An antibody Fv against a bacterial RelE/ParE family toxin

A phenylalanine, one of two lying a turn apart on a helix, marked this site on a bacterial type II toxin-antitoxin system RelE/ParE family toxin. Around it lay charged side chains, a second helix and the chain's first methionine. The structures and binding changes described here were predicted by a computational model, not observed.

Target sequence: MKPVHFVGSSREDLRELPESVQETSGFQLFKVQQGKEPDDWKPMPTVGAGVQEIRVREASGAYRVFYVAKFQEAVYVLHVFEKRSQKTA

Starting antibody: VH: EVQLVESGGGLVQPGGSLRLSCAASGFTISNRNMHWVRQAPGKGLEWVAYIDVSSGTTDYADSVKGRFTISADTSKNTAYLQMNSLRAEDTAVYYCARLVPVLGVDLFLFKMYWGQGTLVTVSS VL: DIQMTQSPSSLSASVGDRVTITCRASQDIYDALAWYQQKPGKAPKLLIYSADNLESGVPSRFSGSGSGTDFTLTISSLQPEDFATYYCQQVLKNPYTFGQGTKVEIK

Computed backbone of the complex, before any changes:
Amino acid sequence: MKPVHFVGSSREDLRELPESVQETSGFQLFKVQQGKEPDDWKPMPTVGAGVQEIRVREASGAYRVFYVAKFQEAVYVLHVFEKRSQKTA
Amino acid sequence: EVQLVESGGGLVQPGGSLRLSCAASGFTISNRNMHWVRQAPGKGLEWVAYIDVSSGTTDYADSVKGRFTISADTSKNTAYLQMNSLRAEDTAVYYCARLVPVLGVDLFLFKMYWGQGTLVTVSS
Amino acid sequence: DIQMTQSPSSLSASVGDRVTITCRASQDIYDALAWYQQKPGKAPKLLIYSADNLESGVPSRFSGSGSGTDFTLTISSLQPEDFATYYCQQVLKNPYTFGQGTKVEIK
């Protein structure tokens, strides 16, 4: 099982999100640590080689966790944010 | 609040079957890891089984493999343990538990929350 | 499977004593260790998660330390309500195994 390393402000960004988002994101990252896939993900080649996106939906909104799991030593969490609709404000 | 309530325990003869239920409230089991842990009288804690409810992936302790089946019904927010071919050594209090990841320095911060248990007695 | 070995199996101590219980993992589990207290006829109660994080509502006389393979639960000043059995559990990977327990008795 690989450890998780948070890059830049990603840990603090995740900690500021609703508790349910932190819980769901943590469970999905736990699957990645075991070499499994998250329930709802896609590759993000435009962000970088091997970058993938976990998609988290909660009552509070839609969230994204960008990560890289190709390295043997760790899973790297790169960016965490709420996806906002450009149509809704 | 978050609660896990076990039910379905009782007295059963060797070779018999029982189904335990774990009703969850205060959270949705659909993307969670649900566990059963047991404790024989005067003995320590033994992990029995888990289910990753979202994928349906399961695993079992060697002592129960082939005899017990863990499952979940997300529409009822309930996990189950089907116990077949029961033996005297399966006599225990059975606890339902959930594993909760908690954000920290890394994602090894996990809590396990427990129900109050249900007693299964396997005796002639 | 990751085996968890607790020491001692039992101990007797007086109110006010400092009590130390150890738990050893058969392989590196980083900080993926929990400590539980169990009183007779009750479900286990979470005390410490991730080796050194105190669960909400647990008295500050309880503390955890360690990482890797060696872990310690400390009760800084034993109280009458602390007689119980204590368990460690690794939560790194299935099967999430427990130590055999440590029974703490008040003299």

Numbering is sequential along each chain. H: and L: mark the antibody's heavy and light chains, and residues without a prefix belong to the target. Each design was compared with the parent, the best design up to that point. The starting antibody had no reliable placement on the toxin, so its contacts were unknown.

The first design combined H:Arg32Tyr in CDR-H1 with H:Leu99Pro and H:Leu103Met in CDR-H3. Predicted binding stayed about level, and the parent was kept. The antibody still had no settled position, leaving nothing structural to interpret.

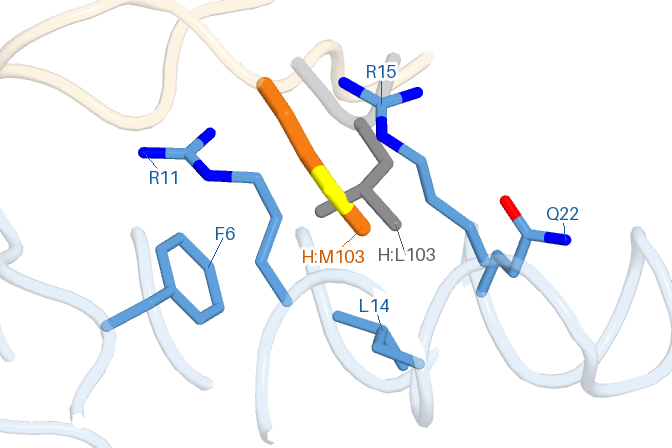
H:Leu103Met near Phe6, Arg11, Leu14 and Arg15, with the old side chain gray, the new one orange and target residues blue. Each close-up shows one of several predicted models, with close polar atoms joined by dashes; some don't hold up in repeat predictions, and the text doesn't count them.

The second design made H:Ser54Gly in CDR-H2 and H:Asp106Asn in CDR-H3, neither at a position with known partners. The modelled interaction was essentially unchanged, and neither change was adopted. H:Asn106 lay against His5 and formed a backbone-to-backbone hydrogen bond with Val4, while H:Gly54 made no lasting contact. Acquiring contacts was evidently not enough.

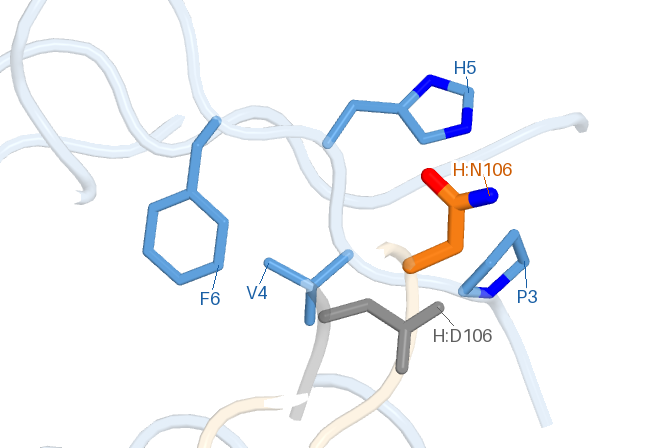
H:Asp106Asn beside Pro3, Val4, His5 and Phe6.

Next, H:Thr57Ile made CDR-H2 more hydrophobic and H:Leu99Ala shortened a CDR-H3 side chain, still without defined contacts to go on. This design came out about even in the prediction and was set aside. Its placement remained uncertain.

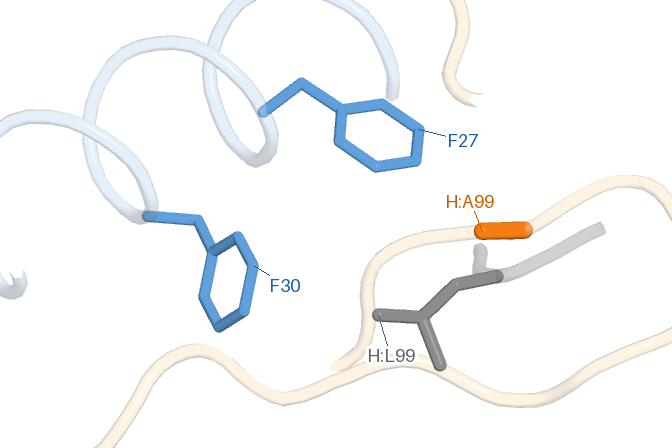
H:Leu99Ala with Phe27 and Phe30.

H:Asn33Ser shortened a polar residue in CDR-H1, and H:Asp52Asn removed a charge from CDR-H2 of the same unplaced parent. The pair was predicted to diminish binding and was dropped. With no dependable model of either complex, contacts could not explain why.

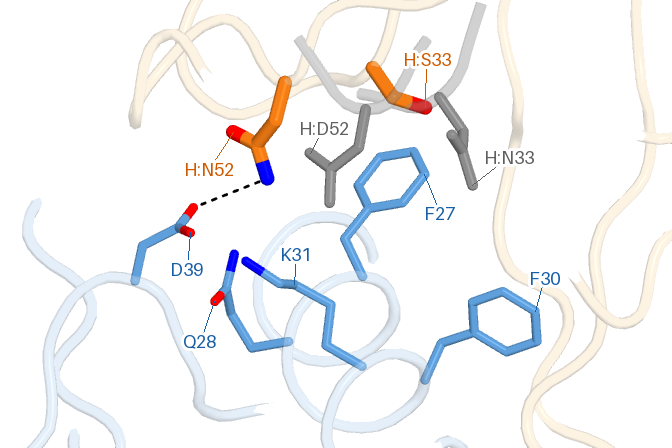
H:Asp52Asn and H:Asn33Ser near Phe27, Lys31 and Asp39.

The fifth design brought together H:Arg32Thr, H:Pro101Phe in CDR-H3 and L:Lys93Glu in CDR-L3, again with the old contacts unknown. The modelled interaction got stronger, and this became the parent. H:Phe101 rested against Gly26, Phe27 and Phe30, whereas H:Thr32 and L:Glu93 had no consistent partners. Glycine leaves a hollow on a helix, and a ring lying there between aromatic neighbours plausibly anchored the loop, though this change was not tested alone.

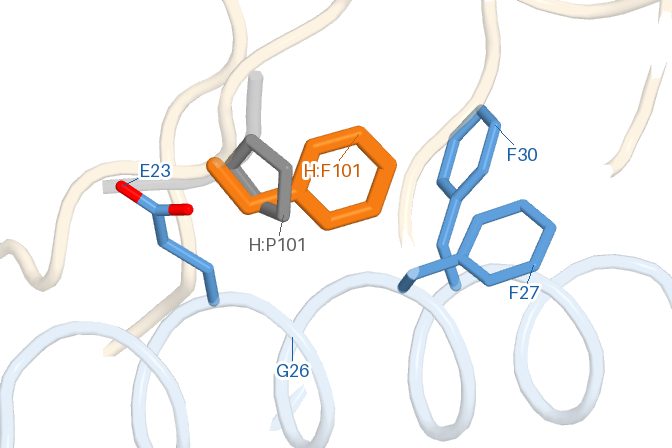
H:Pro101Phe with Glu23, Gly26, Phe27 and Phe30.

L:Val91Tyr and L:Leu92Met then altered CDR-L3. The valine had grazed Phe30, and the leucine had lain against Met1, with a backbone hydrogen bond to Gln34. The design came out behind in the prediction, so the parent stood. The complex lost its defined arrangement, perhaps because tyrosine was too bulky beside Phe30.

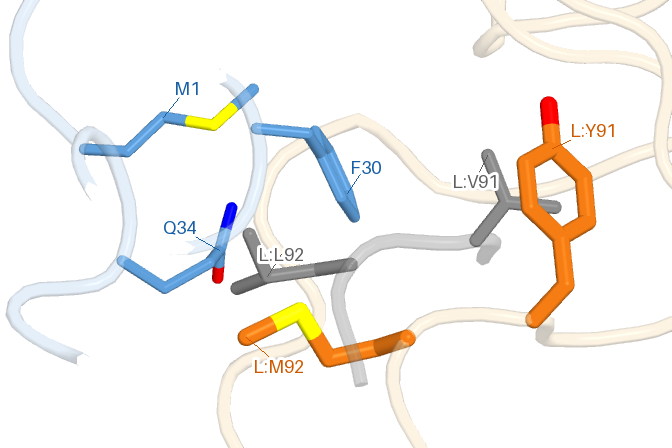
L:Leu92Met and L:Val91Tyr near Met1, Phe30 and Gln34.

The seventh design paired H:Tyr50Phe, at a CDR-H2 position with no regular target contact, with L:Leu92Phe, at the leucine touching Met1 and Gln34. Predicted binding weakened, and both were discarded. No reliable placement emerged. The ring may have fitted less well than leucine, but the lost tyrosine hydroxyl could also have mattered.

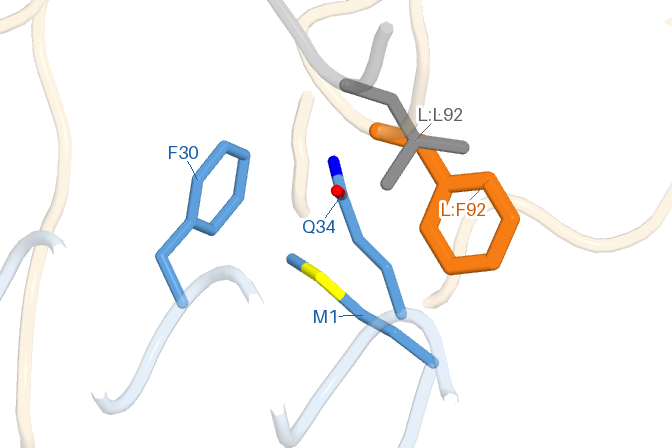
L:Leu92Phe near Met1, Phe30 and Gln34.

H:Tyr50Phe appeared again alongside H:Asn33Pro and H:Leu103Lys. H:Asn33 had touched Phe27, and H:Leu103 had nestled among Phe6, Arg11, Leu14 and Arg15, its backbone hydrogen-bonded to Arg15. The modelled interaction got much weaker, and the design was rejected. Its position was unresolved. Lysine would put a positive charge in a greasy pocket edged by arginines, and proline might also have distorted CDR-H1.

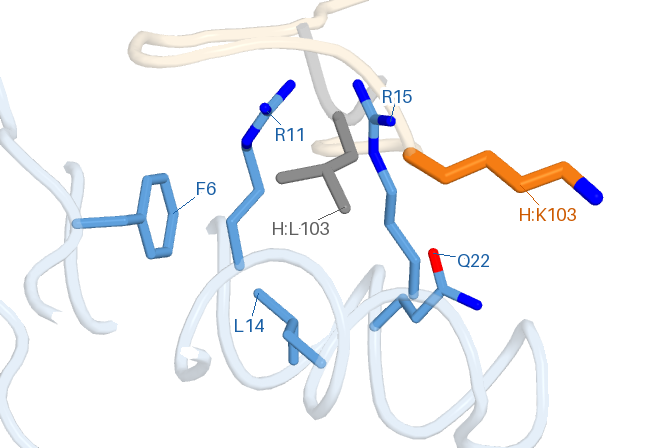
H:Leu103Lys with Phe6, Arg11, Leu14 and Arg15.

The ninth design replaced three aromatics through H:Phe101Met, H:Phe110Val and L:Tyr96Leu. The first had covered Gly26, Phe27 and Phe30, the second had pressed on Phe30, and the third had brushed it. This fell far behind in the prediction and was not kept. The antibody no longer settled in place, probably because the aromatic cluster around Phe30 had been dismantled.

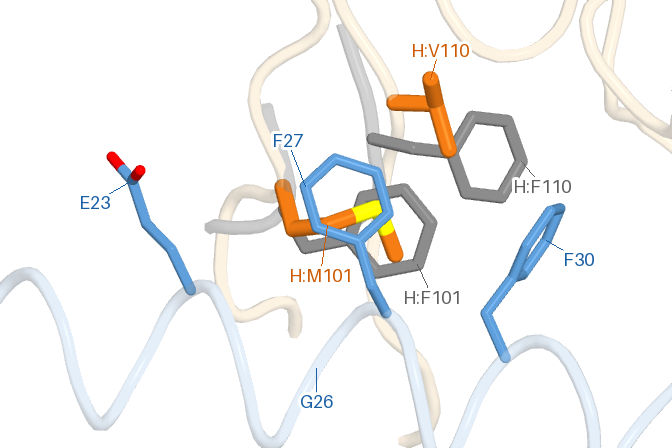
H:Phe101Met and H:Phe110Val near Gly26, Phe27 and Phe30.

H:Leu107Arg and L:Ala32Phe followed. The CDR-H3 leucine had only skimmed Val4 and Phe6, and the CDR-L1 alanine had no steady partner. Together they were predicted to boost binding greatly, and both were carried forward. L:Phe32 packed against Met1 and Phe30, while H:Arg107 merely grazed Phe6. The ring reaching hydrophobic surface that alanine could not was the likelier explanation, although the arginine's share was not separated.

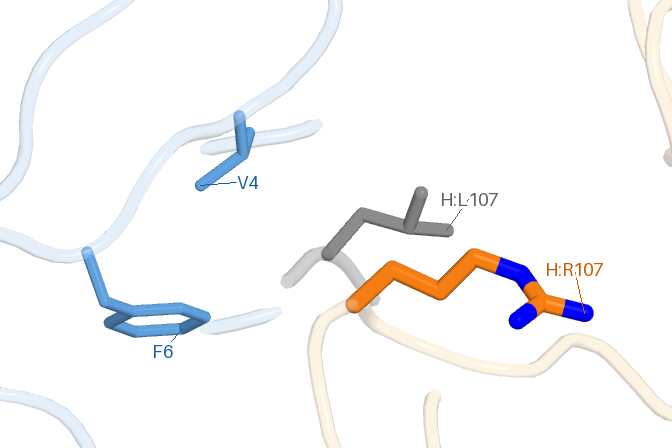
H:Leu107Arg beside Val4 and Phe6.

The eleventh design combined H:Ser54Lys with L:Tyr96Leu. The serine had hydrogen-bonded to Asp39, and the tyrosine had lightly touched Phe30. It came out ahead in the prediction and became the parent. H:Lys54 lay against Asp39, and L:Leu96 made no stable contact. No salt bridge appeared, but a positive charge may have eased the repulsion between Asp39 and nearby H:Asp52. The result also suggested that the ninth design had suffered mainly from its heavy-chain changes.

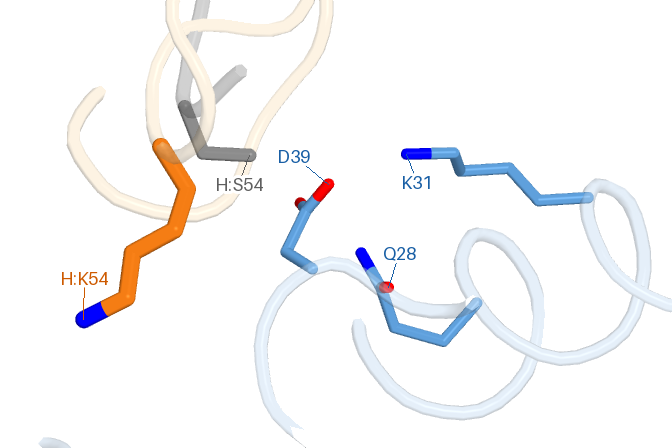
H:Ser54Lys with Gln28, Lys31 and Asp39.

Then came H:Lys54Ser, H:Leu103Ile and L:Phe32Val, at residues that had contacted Asp39, the pocket around Leu14, and Met1 and Phe30, respectively. The modelled interaction got far weaker, and the parent was retained. Serine regained its hydrogen bond, and isoleucine kept the pocket contacts and added Gln22. H:Phe108 gained Leu14 and H:Phe110 gained Phe30, but H:Asn31 lost its bond to the Arg57 backbone. L:Val32 missed Phe30 and scarcely reached Met1, which was probably an important part of the cost.

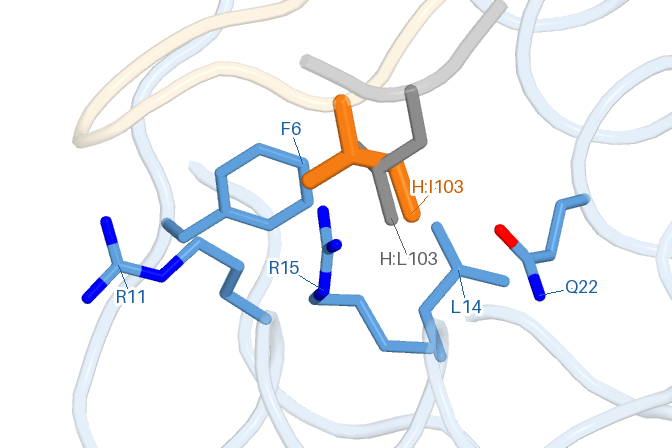
H:Leu103Ile with Phe6, Arg11, Leu14, Arg15 and Gln22.

The thirteenth design joined H:Leu103Ile to H:Thr32Lys and H:Arg98Thr. Besides the leucine's pocket contacts, H:Thr32 had brushed Phe27, and H:Arg98 in CDR-H3 had formed a salt bridge with Glu23. The combination was predicted to diminish binding and was dropped. H:Lys32 took over the salt bridge as H:Thr98 lost contact. H:Ile103 stayed in the pocket, but both it and H:Gly104 lost their backbone hydrogen bonds to Arg15, suggesting a less well seated loop tip.

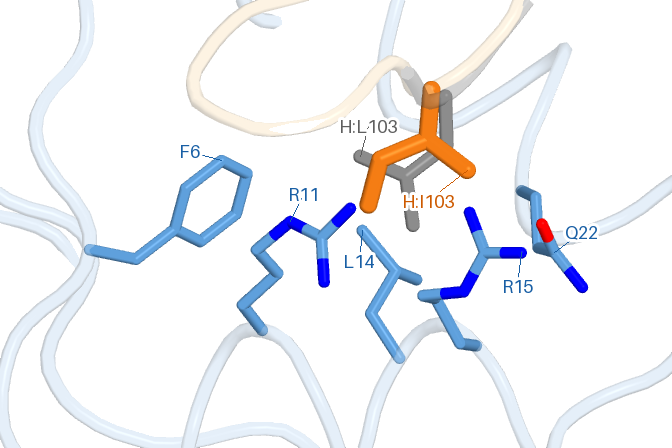
H:Leu103Ile among Phe6, Arg11, Leu14 and Arg15.

H:Phe101Val shrank the residue covering Gly26, Phe27 and Phe30, while H:Leu103Trp enlarged the one beside Phe6 and Leu14. The design came out far behind in the prediction and was rejected. It could not be placed with confidence. Valine likely underfilled one surface, tryptophan may have overfilled the other, and either could have sufficed.

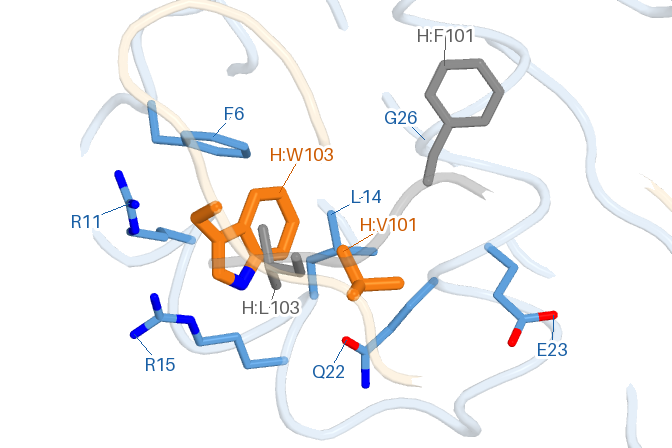
H:Phe101Val and H:Leu103Trp near Phe6, Leu14, Arg15, Glu23 and Gly26.

The fifteenth design tried H:Asn31Thr with L:Leu92Phe. The CDR-H1 asparagine had rested on Thr24 and hydrogen-bonded to the Arg57 backbone, and the leucine had touched Met1. Predicted binding fell sharply, leaving the parent in place. H:Thr31 hydrogen-bonded to Thr24 but no longer reached Arg57, while L:Phe92 kept Met1 and added a backbone bond to Gln34. The missing Arg57 bond may have contributed, but these modest shifts did not explain so large a drop.

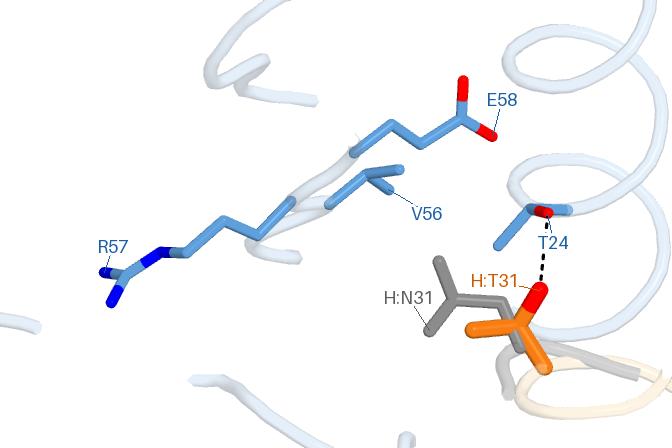
H:Asn31Thr with Thr24, Val56, Arg57 and Glu58.

H:Thr32Arg was next combined with H:Asp106Pro and H:Phe108Pro in CDR-H3. The threonine and aspartate had only grazed Phe27 and Arg11, respectively, whereas the phenylalanine had packed against Phe6, Gly26 and Leu29. The modelled interaction got much weaker, and none was adopted. H:Arg32 formed salt bridges with Glu23 and Glu58 and hydrogen bonds with Thr24 and the Ser20 backbone. H:Asn31 bonded to Glu58, H:Phe110 gained Phe30, and H:Pro106 still grazed Arg11. However, H:Pro108 lost contact, H:Phe101 left Phe27 and Phe30, and H:Gly104 released Arg15. The prolines probably reshaped the loop at a cost that polar gains could not repay.

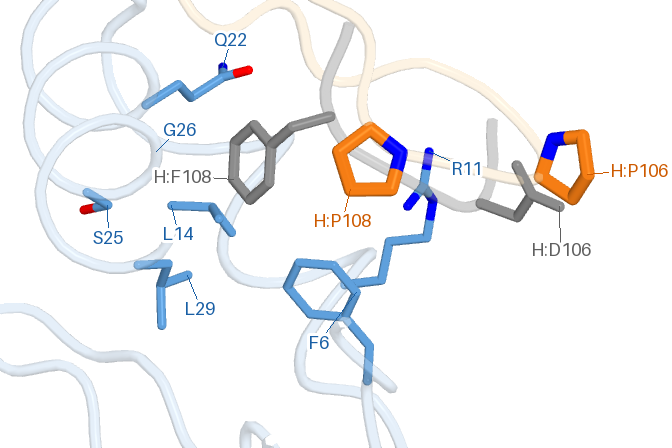
H:Phe108Pro and H:Asp106Pro near Phe6, Arg11, Gly26 and Leu29.

The seventeenth design made H:Asn33His, at the residue touching Phe27, and H:Leu103Gln, in the pocket formed by Phe6, Arg11, Leu14 and Arg15. These were predicted to diminish binding greatly and were discarded. No dependable placement remained. Burying a polar amide was a likely penalty, and histidine may also have crowded Phe27.

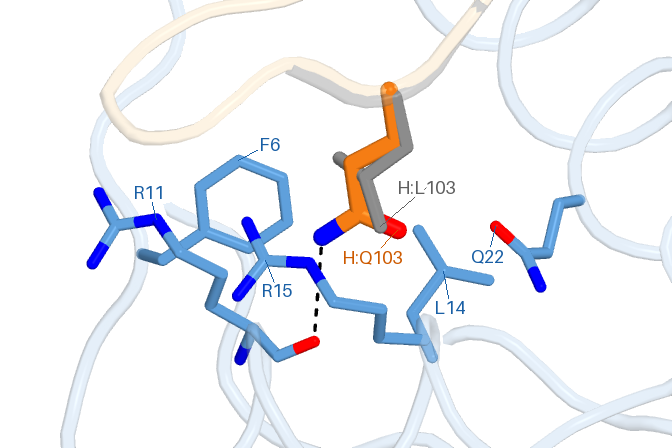
H:Leu103Gln with Phe6, Arg11, Leu14 and Arg15.

The eleventh design was the best overall, far ahead of the start in the prediction and with a confidently modelled interface. It carried H:Arg32Thr, H:Ser54Lys, H:Pro101Phe, H:Leu107Arg, L:Ala32Phe, L:Lys93Glu and L:Tyr96Leu.

Final antibody: VH: EVQLVESGGGLVQPGGSLRLSCAASGFTISNTNMHWVRQAPGKGLEWVAYIDVKSGTTDYADSVKGRFTISADTSKNTAYLQMNSLRAEDTAVYYCARLVFVLGVDRFLFKMYWGQGTLVTVSS VL: DIQMTQSPSSLSASVGDRVTITCRASQDIYDFLAWYQQKPGKAPKLLIYSADNLESGVPSRFSGSGSGTDFTLTISSLQPEDFATYYCQQVLENPLTFGQGTKVEIK

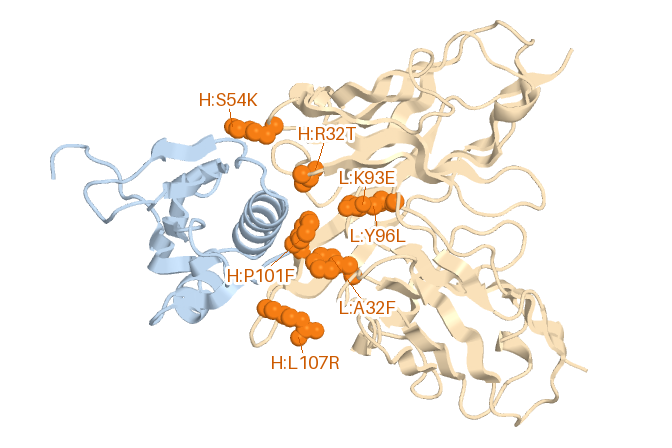
The whole final complex, with the target pale blue, the antibody pale orange and side chains differing from the start as orange spheres.

Every design carried several changes, so preferences at single positions remained inferences. The predictions favored broad aromatic cover of the target's hydrophobic face: H:Phe101 over Gly26, Phe27 and Phe30, H:Phe108 against Phe6, Gly26 and Leu29, and L:Phe32 between Met1 and Phe30, with L:Tyr30 and L:Leu92 also on Met1. They favored a medium-sized hydrophobic residue, leucine, at H:103 beside Phe6 and Leu14, with the backbone of H:103 to H:105 hydrogen-bonded to Arg15 and Arg11.

At the rim, the favored arrangement set H:Arg98 against Glu23, H:Asp52 against Lys31 and H:Lys54 beside Asp39, with H:Asn31 reaching the Arg57 backbone and H:Asn33 on Phe27. The predictions argued against shrinking the central phenylalanines, putting charged, polar or bulky residues at H:103, replacing L:Leu92, adding prolines at H:106 and H:108, and trading hydrophobic packing for extra salt bridges.